Side-Chain Replacements in a Minibinder for a DUF4359 Protein

The surface covered by the binder combined several strands, a loop containing glycine, and a short helix rich in leucine and isoleucine. It belonged to a DUF4359 domain-containing protein from Spirulinaceae, of which the sequence below may be a single domain. The binder was a helical protein of 90 residues.

Target sequence: MSAPPVASESALGLTALLGGSLLSLGTSAIAPTAAHAYIARSEISLTRQGTETYTAMLRRAEAIARAAAQRSFDSDVLVSSVSITVVGQNSGAIAPVFRLDVNRNNWRRQPDPQQWSTYFPISKLLLGFE

Starting binder sequence: DAIDRLEKLFASAPFSDNFKRFFRKAILPLSEFLASLPADDDAQKKMVKAYRKFVKEIREIDDDDSDETLRSRFQKFFSELIKVLKKILQ

In silico complex, binder last:
Amino acid sequence: MSAPPVASESALGLTALLGGSLLSLGTSAIAPTAAHAYIARSEISLTRQGTETYTAMLRRAEAIARAAAQRSFDSDVLVSSVSITVVGQNSGAIAPVFRLDVNRNNWRRQPDPQQWSTYFPISKLLLGFE
Amino acid sequence: DAIDRLEKLFASAPFSDNFKRFFRKAILPLSEFLASLPADDDAQKKMVKAYRKFVKEIREIDDDDSDETLRSRFQKFFSELIKVLKKILQ
Repeated sequence: MSAPPVASESALGLTALLGGSLLSLGTSAIAPTAAHAYIARSEISLTRQGTETYTAMLRRAEAIARAAAQRSFDSDVLVSSVSITVVGQNSGAIAPVFRLDVNRNNWRRQPDPQQWSTYFPISKLLLGFE
Repeated sequence: DAIDRLEKLFASAPFSDNFKRFFRKAILPLSEFLASLPADDDAQKKMVKAYRKFVKEIREIDDDDSDETLRSRFQKFFSELIKVLKKILQ
């Protein structure tokens, strides 16, 4: 369960399973996995809606990332930090708009994606918003 | 060197019966790499232009196009992209 990249590297809707503490556990509480702190990694894709501005898409992306981070921490006490990459899509172009990296203590103190994210400003141009 | 890594990545692209799928999967890593590069304004414009052309080529893939035709088009594009990146990263 610790640092297995499967939970963080899958592109197949993994976000819903990030907090699944039972991913590999099965039915056995007798075969305990050694408790390890680990980073839950995920990727979220979203597409520009209508003619929304880049800023509007970013605000929508931040709300989604906030919910995903909170769910990841709430559903698995072993998650010590999350790393969520949000990918934007527009007219066939794809580019990362930000990556949220935050540990549990900092998230509890300030659950605000803007505080803990690295933004990629060139992605506005890569996605064709200009 | 980041350019050498990109050249090796593109040179090692699988030429399987799923060549189209490989290049669709390559869009995101390429965009992440480009987004992470420090570049002045002129270099950014060149990178954005090259990226937008790459996306257009992928969108214009015809289901009837052979893998050899697609490989030729994208190898030419990748060569041009690497040339631009080398000028930026000198």

All structures were predicted and all binding outcomes inferred from them, with nothing measured. Each design was made from, and compared with, the best one so far, called the template. Replacements were always made in the binder. The starting sequence, which had no reliably predicted position on the target, was the first template.

Design 1. Glu32→Lys and Ala35→Glu reversed one charge and added another in helix 2. Neither original residue had known contacts. Where these replacements were made, the binder's predicted affinity slipped. The variant also lacked a dependable pose, so the decline could not be traced to any interaction.

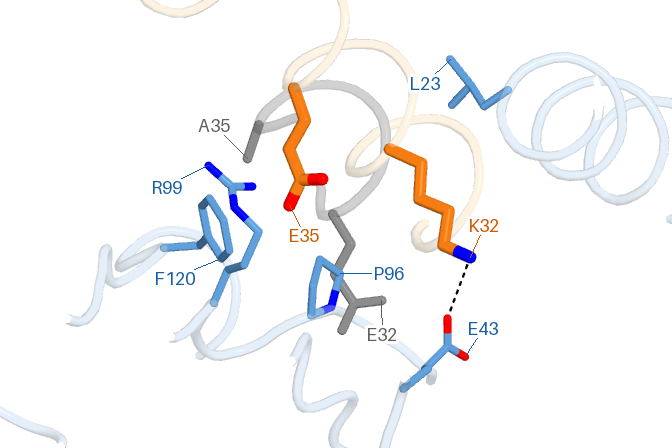
Glu32→Lys and Ala35→Glu are overlaid near target Glu43, Pro96 and Phe120, with old side chains in gray, new ones in orange and target residues in blue. The close-ups each come from a single predicted structure, whose polar contacts are dashed; the text goes by what most predictions agree on, which may be fewer bonds.

Design 2. Leu28→Ile moved a branch point closer to the backbone of helix 2, and Gln44→Asn shortened an amide side chain in helix 3. The partners of both were unknown. The pair was predicted to be unfavorable for binding. Placement remained uncertain, leaving no contacts to interpret.

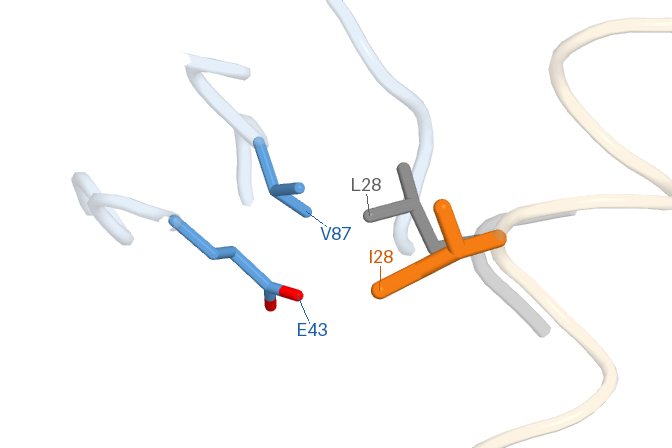
Leu28→Ile is overlaid near target Glu43 and Val87.

Design 3. Glu32→Ile and Ala35→Glu removed an acid from one unassigned position of helix 2 and placed one a turn later. In this variant, modelled recognition of the target was poorer than in the template, and no reliable complex emerged. Designs 1 and 3 shared Glu35, but neither tested it alone.

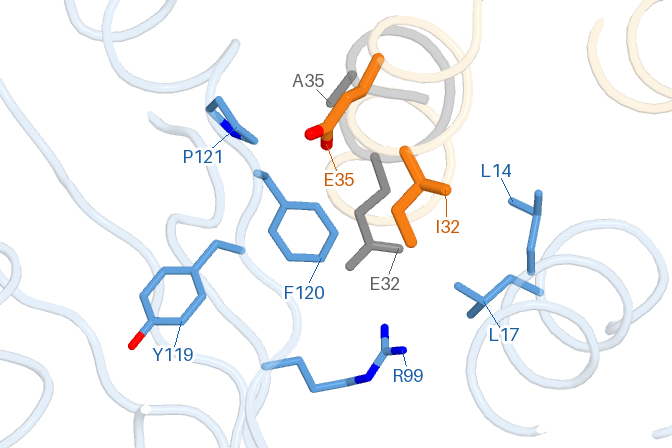
Glu32→Ile and Ala35→Glu are overlaid near target Arg99, Tyr119, Phe120 and Pro121.

Design 4. Tyr51→Ile and Arg59→Lys, both in helix 3 and without established partners, removed an aromatic ring and exchanged one basic group for another. With these replacements, computed affinity fell. The binder again found no settled position, and the two effects could not be separated.

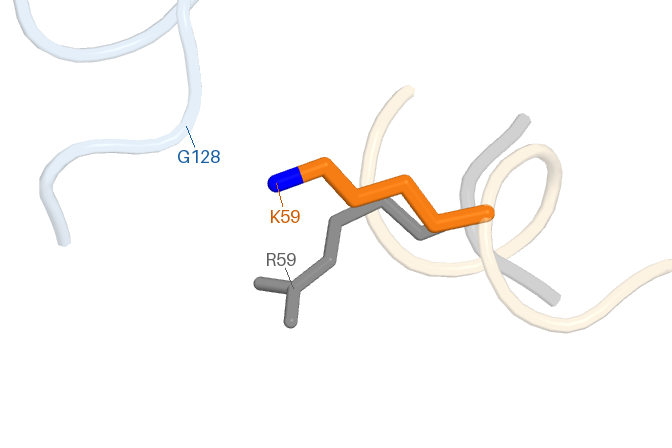
Arg59→Lys is overlaid near target Gly128.

Design 5. Tyr51→Glu alone put a carboxylate in place of the same ring, whose contacts were still undefined. The replacement was predicted to be unfavorable for binding. Although no trustworthy pose showed why, this single change indicated that tyrosine suited the position better than glutamate.

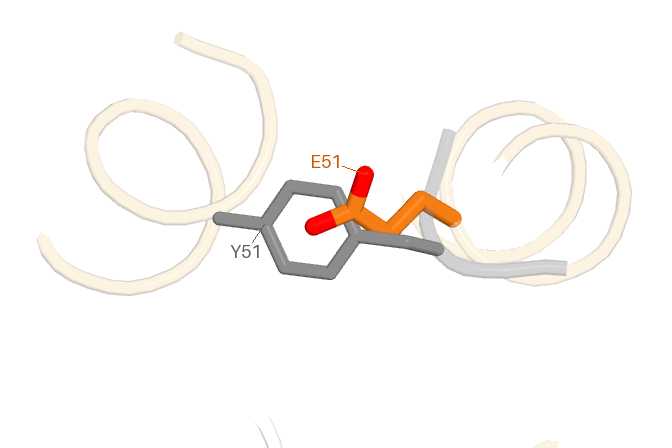
Tyr51→Glu is shown in overlay, with no target residue close enough to be drawn.

Design 6. Met47→Ile and Arg59→His changed two residues of helix 3, neither with known contacts. Predicted recognition of the target improved over the template, and the binder now adopted a defined pose. His59 lay against Gly92 in the target's loop, while Ile47 made no lasting contact. A compact ring may have fitted the exposed glycine backbone better than a long, charged chain, though Ile47 could have helped through the binder's own packing. This design became the template.

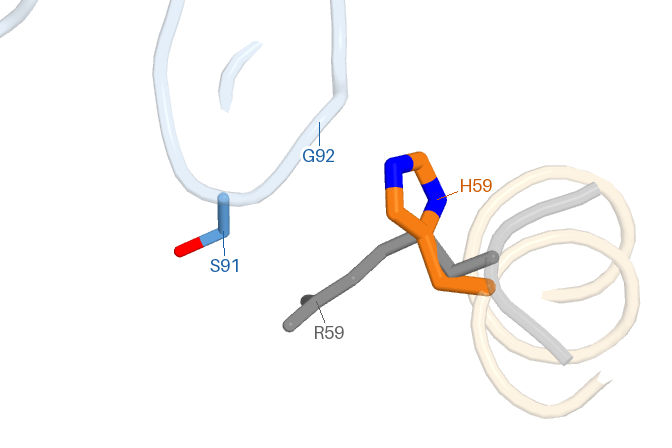
Arg59→His is shown beside target Ser91 and Gly92.

Design 7. Leu28→Met and Tyr51→His altered both contacting helices. Leu28 had rested on target Val87, while Tyr51 had leaned on target Leu126 and hydrogen-bonded to the backbone of target Ile94. Where this pair was introduced, predicted affinity dropped steeply, and the pose was no longer dependable. Histidine was probably too short to reproduce the tyrosine's interactions, although the more flexible methionine may also have contributed.

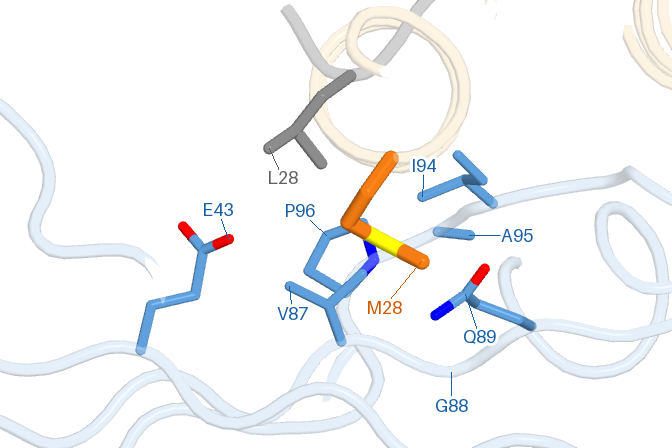
Leu28→Met is overlaid among target Val87, Ile94, Ala95 and Pro96.

Design 8. Arg24→Met and Tyr51→Ala replaced a helix 2 residue with no persistent target contact and the ring that reached target Ile94 and Leu126. The combination was predicted to be strongly unfavorable for binding. No reliable pose survived. Truncation of Tyr51 was the likelier cause, since a methyl group could supply neither its hydrogen bond nor its broad nonpolar face.

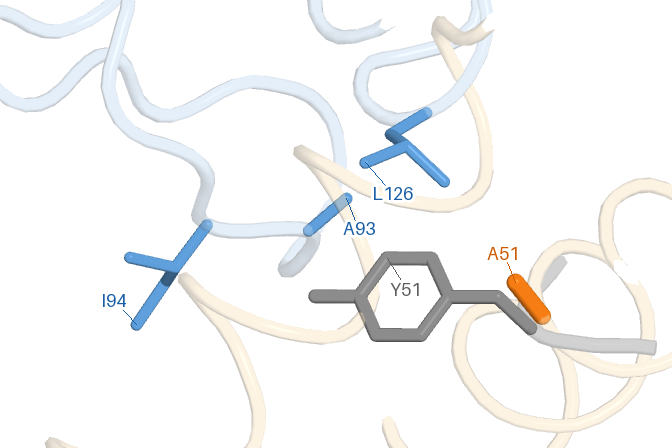
Tyr51→Ala is overlaid near target Ala93, Ile94 and Leu126.

Design 9. Ser31→Ile and Gln44→Met made two polar positions hydrophobic. Ser31, in helix 2, had hydrogen-bonded to the backbone of target Ile94 and touched target Ala95; Gln44 had met target Ile122. Modelled recognition was poorer than in the template, and the binder's placement became uncertain. Isoleucine lacked the hydroxyl and may have crowded the strand, but the methionine's share in the loss was unknown.

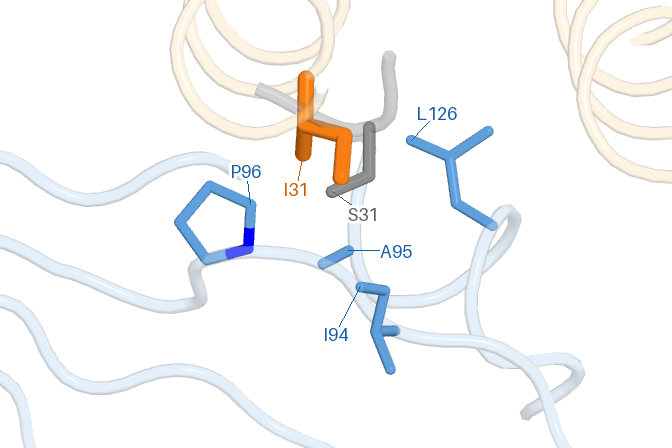
Ser31→Ile is shown with target Ile94, Ala95, Pro96 and Leu126.

Design 10. Ile27→Met and Tyr51→Leu changed two neighbors of target Ile94. Ile27 had pressed against it from helix 2, and Tyr51 had bonded to its backbone while touching target Leu126. With these replacements, computed affinity fell sharply, and no convincing complex remained. Leucine preserved nonpolar character but offered no side-chain hydrogen bond, suggesting that hydrophobicity alone might not suffice at position 51.

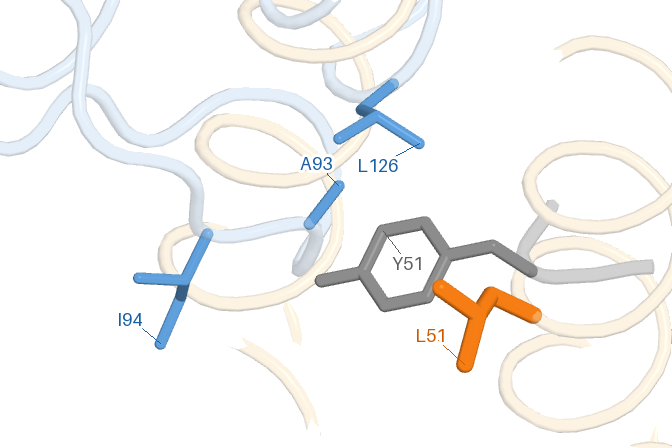
Tyr51→Leu is overlaid near target Ala93, Ile94 and Leu126.

Design 11. Arg24→Tyr and Ile27→Asn were made in helix 2, where Arg24 had no regular partner and Ile27 touched target Ile94. The pair was predicted to be favorable for binding. Tyr24 lay against target Ile94 and hydrogen-bonded to target Glu43, Asn27 kept the Ile94 contact, and binder Val55 gained one with target Gly92. Tyrosine plausibly suited this mixed surface by offering a ring to the nonpolar residue and a hydroxyl to the acid, though its effect was not isolated. Both replacements entered the template.

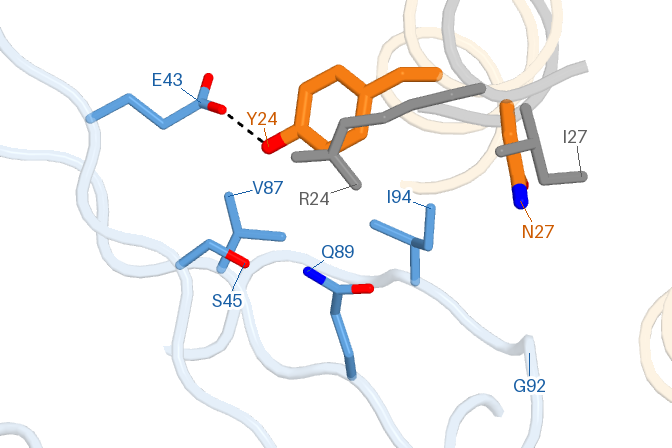
Arg24→Tyr and Ile27→Asn are shown with target Glu43, Ser45, Gln89, Gly92 and Ile94.

Design 12. Tyr51→Val was made alone. In the new template, the tyrosine touched target Ala93 and Leu126 and retained its bond to the backbone of target Ile94. Predicted recognition was far poorer than in the template, and the defined pose disappeared. Here the loss could be assigned to position 51. Valine presumably could neither span the gap between the target's strand and helix nor satisfy the backbone group.

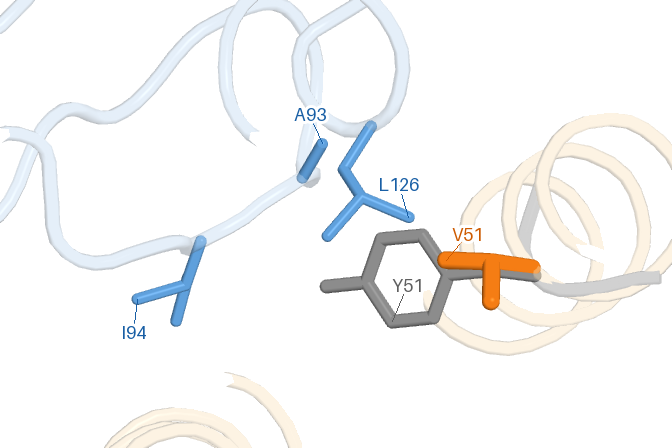
Tyr51→Val is overlaid near target Ala93, Ile94 and Leu126.

Design 13. Phe23→Trp and Ala35→Leu enlarged two helix 2 residues that had touched target Ile94 and Phe120, respectively. Where these replacements were made, predicted affinity was essentially preserved. Trp23 traded its Ile94 contact for a hydrogen bond to the backbone of target Gly92, and Leu35 reached target Pro96, Phe120, Ile122 and Leu126. Binder Asn27 also bonded to that glycine's backbone and Tyr24 met target Gln89, but binder Val48 parted from target Ile122. Gains and losses may have cancelled, and the template was retained.

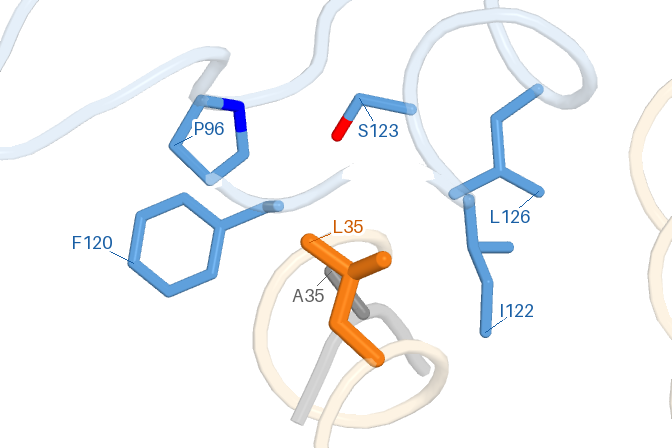
Ala35→Leu is overlaid among target Pro96, Phe120, Ile122 and Leu126.

Design 14. Leu28→Ala shortened the side chain resting on target Val87, and Tyr51→Phe removed the hydroxyl from the residue adjoining target Ala93, Ile94 and Leu126. The pair was predicted to be highly unfavorable for binding, and the pose became unreliable. This was consistent with a need for the tyrosine's hydrogen bond, but a cavity left at position 28 could also have explained it.

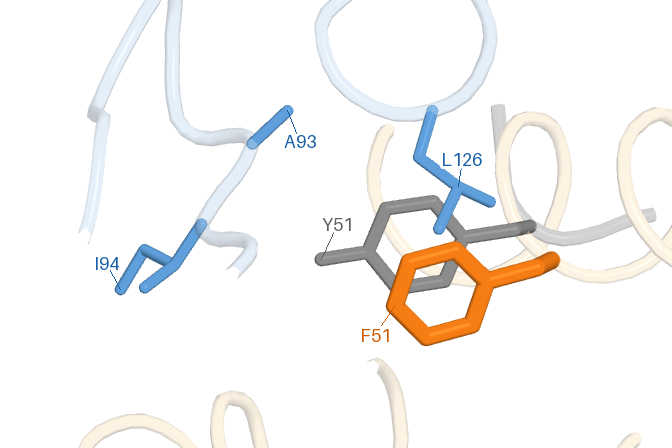
Tyr51→Phe is shown with target Ala93, Ile94 and Leu126.

Design 15. Gln44→Glu placed a charge on the residue touching target Ile122, while Tyr51→Met replaced the ring between target Ala93, Ile94 and Leu126. Computed recognition was much poorer than in the template, with no secure placement. Methionine had length but lacked the flat ring and hydroxyl, and a carboxylate beside isoleucine may have added a desolvation cost.

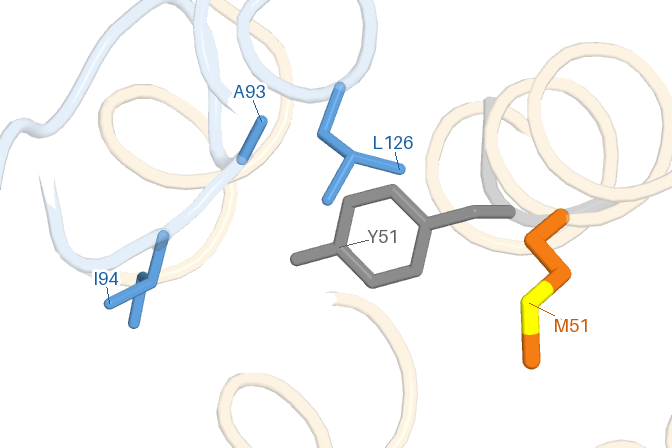
Tyr51→Met is overlaid near target Ala93, Ile94 and Leu126.

Design 16. Phe23→Glu and Tyr51→Val removed two aromatic residues, the first touching target Ile94 and the second bonded to its backbone and touching target Ala93 and Leu126. With these replacements, modelled affinity plunged, and the binder lost its defined position. Val51 alone had caused a large decline in design 12, so little could be concluded about Glu23.

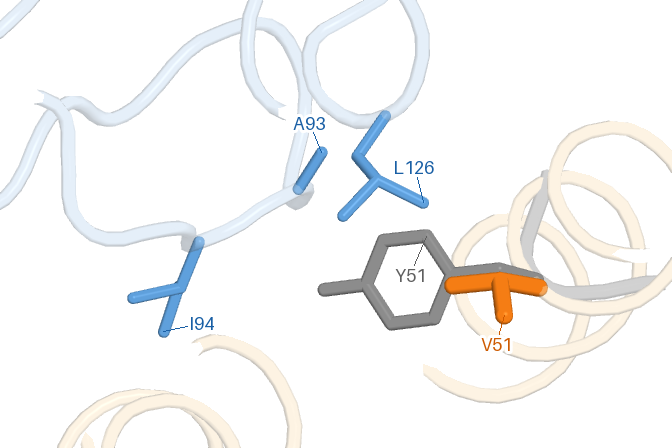
Tyr51→Val is overlaid beside target Ala93, Ile94 and Leu126.

Design 17. Ala43→Lys and Val55→Ala were made in helix 3. Binder Ala43 had no sustained contact, whereas Val55 met target Gly92 and Ala93. The pair was predicted to be favorable for binding. Lys43 engaged nothing steadily, and Ala55 kept only the Ala93 contact. Alanine may have let the helix sit more comfortably against the loop, or either replacement may have stabilized the helix itself; the contacts did not settle the matter. This design became the template.

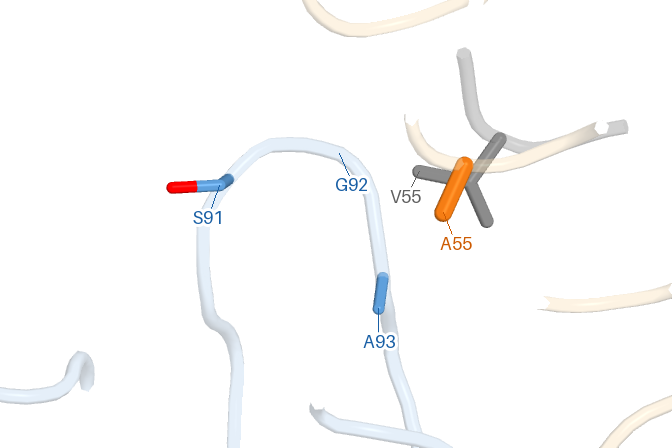
Val55→Ala is shown beside target Ser91, Gly92 and Ala93.

Design 18. Glu32→Arg and His59→Thr were made together. Glu32 had touched target Pro96 while lying near the like charge of target Glu43, and His59 had rested on target Ser91. Predicted recognition was about equal to that of the template. Arg32 formed a salt bridge with target Glu43, and the Pro96 and Ser91 contacts persisted, but binder Tyr24 no longer lay against Glu43. The salt bridge may have been worth little in water, or been offset by the other changes. The template stayed as it was.

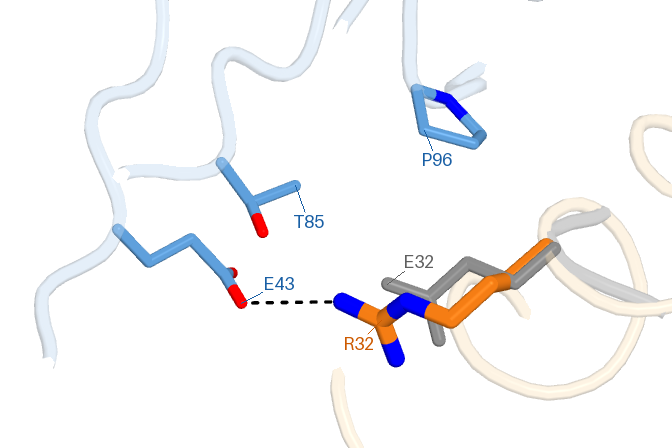
Glu32→Arg is shown with target Glu43, Thr85 and Pro96.

Design 19. Glu68→Asp shortened an acidic residue in helix 4 that had no consistent contact with the target. Where this replacement was made, predicted affinity climbed. Asp68 also stayed clear of the target, yet binder Tyr24 left target Glu43 and hydrogen-bonded to target Ser45 and Gln89, while binder Phe23 gained contact with Gln89. Any effect was presumably indirect, and the contacts did not reveal how it arose. The replacement was kept.

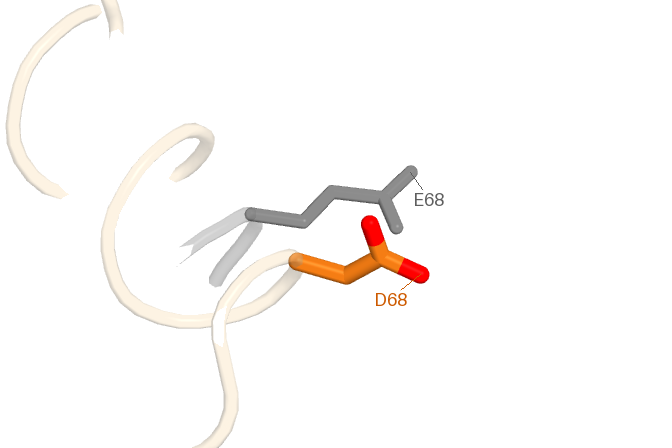
Glu68→Asp is shown in overlay, with no target residue near enough to be drawn.

Design 19 was the best overall, with a confidently modelled interface and far better predicted binding than the start. It carried Arg24→Tyr, Ile27→Asn, Ala43→Lys, Met47→Ile, Val55→Ala, Arg59→His and Glu68→Asp.

Final binder sequence: DAIDRLEKLFASAPFSDNFKRFFYKANLPLSEFLASLPADDDKQKKIVKAYRKFAKEIHEIDDDDSDDTLRSRFQKFFSELIKVLKKILQ

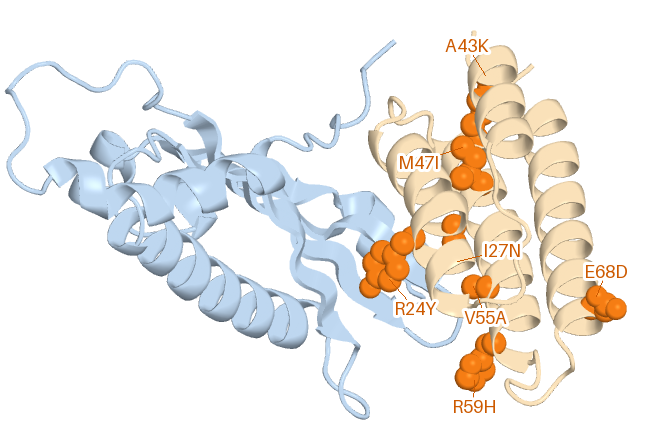
The final complex is shown with the target in pale blue, the binder in pale orange and the side chains that differ from the start as orange spheres.

The predictions favored a binder whose helices 2 and 3 combined nonpolar packing with hydrogen bonds to the target's exposed backbone. The clearest preference was for tyrosine at position 51, bonded to the backbone of target Ile94 and touching target Ala93 and Leu126. Every design without it fared worse. Binder Ser31 supplied a small hydroxyl-bearing partner for the same backbone, and Leu28 covered target Val87, Ile94 and Ala95, although neither was tested alone.

Around target Ile94, the models favored aromatic residues at binder positions 23 and 24, with Tyr24 also bonding to target Ser45 and Gln89, and a short amide at 27 that reached the backbone of target Gly92. The target's Ser91–Ala93 stretch was met by a small residue at 55, together with Ile58 and His59. Binder Ala35 lay on target Pro96 and Phe120, while binder Gln44, Val48 and Arg52 covered the helix bearing target Ile122, Leu125 and Leu126, with Arg52 also bonding to the backbone of Leu126.

The predictions argued against replacing Tyr51 and, less firmly, against adding bulk at position 31 or disturbing Leu28. Larger residues at 23 and 35, and a salt bridge from position 32, brought no net predicted gain in the pairs tested.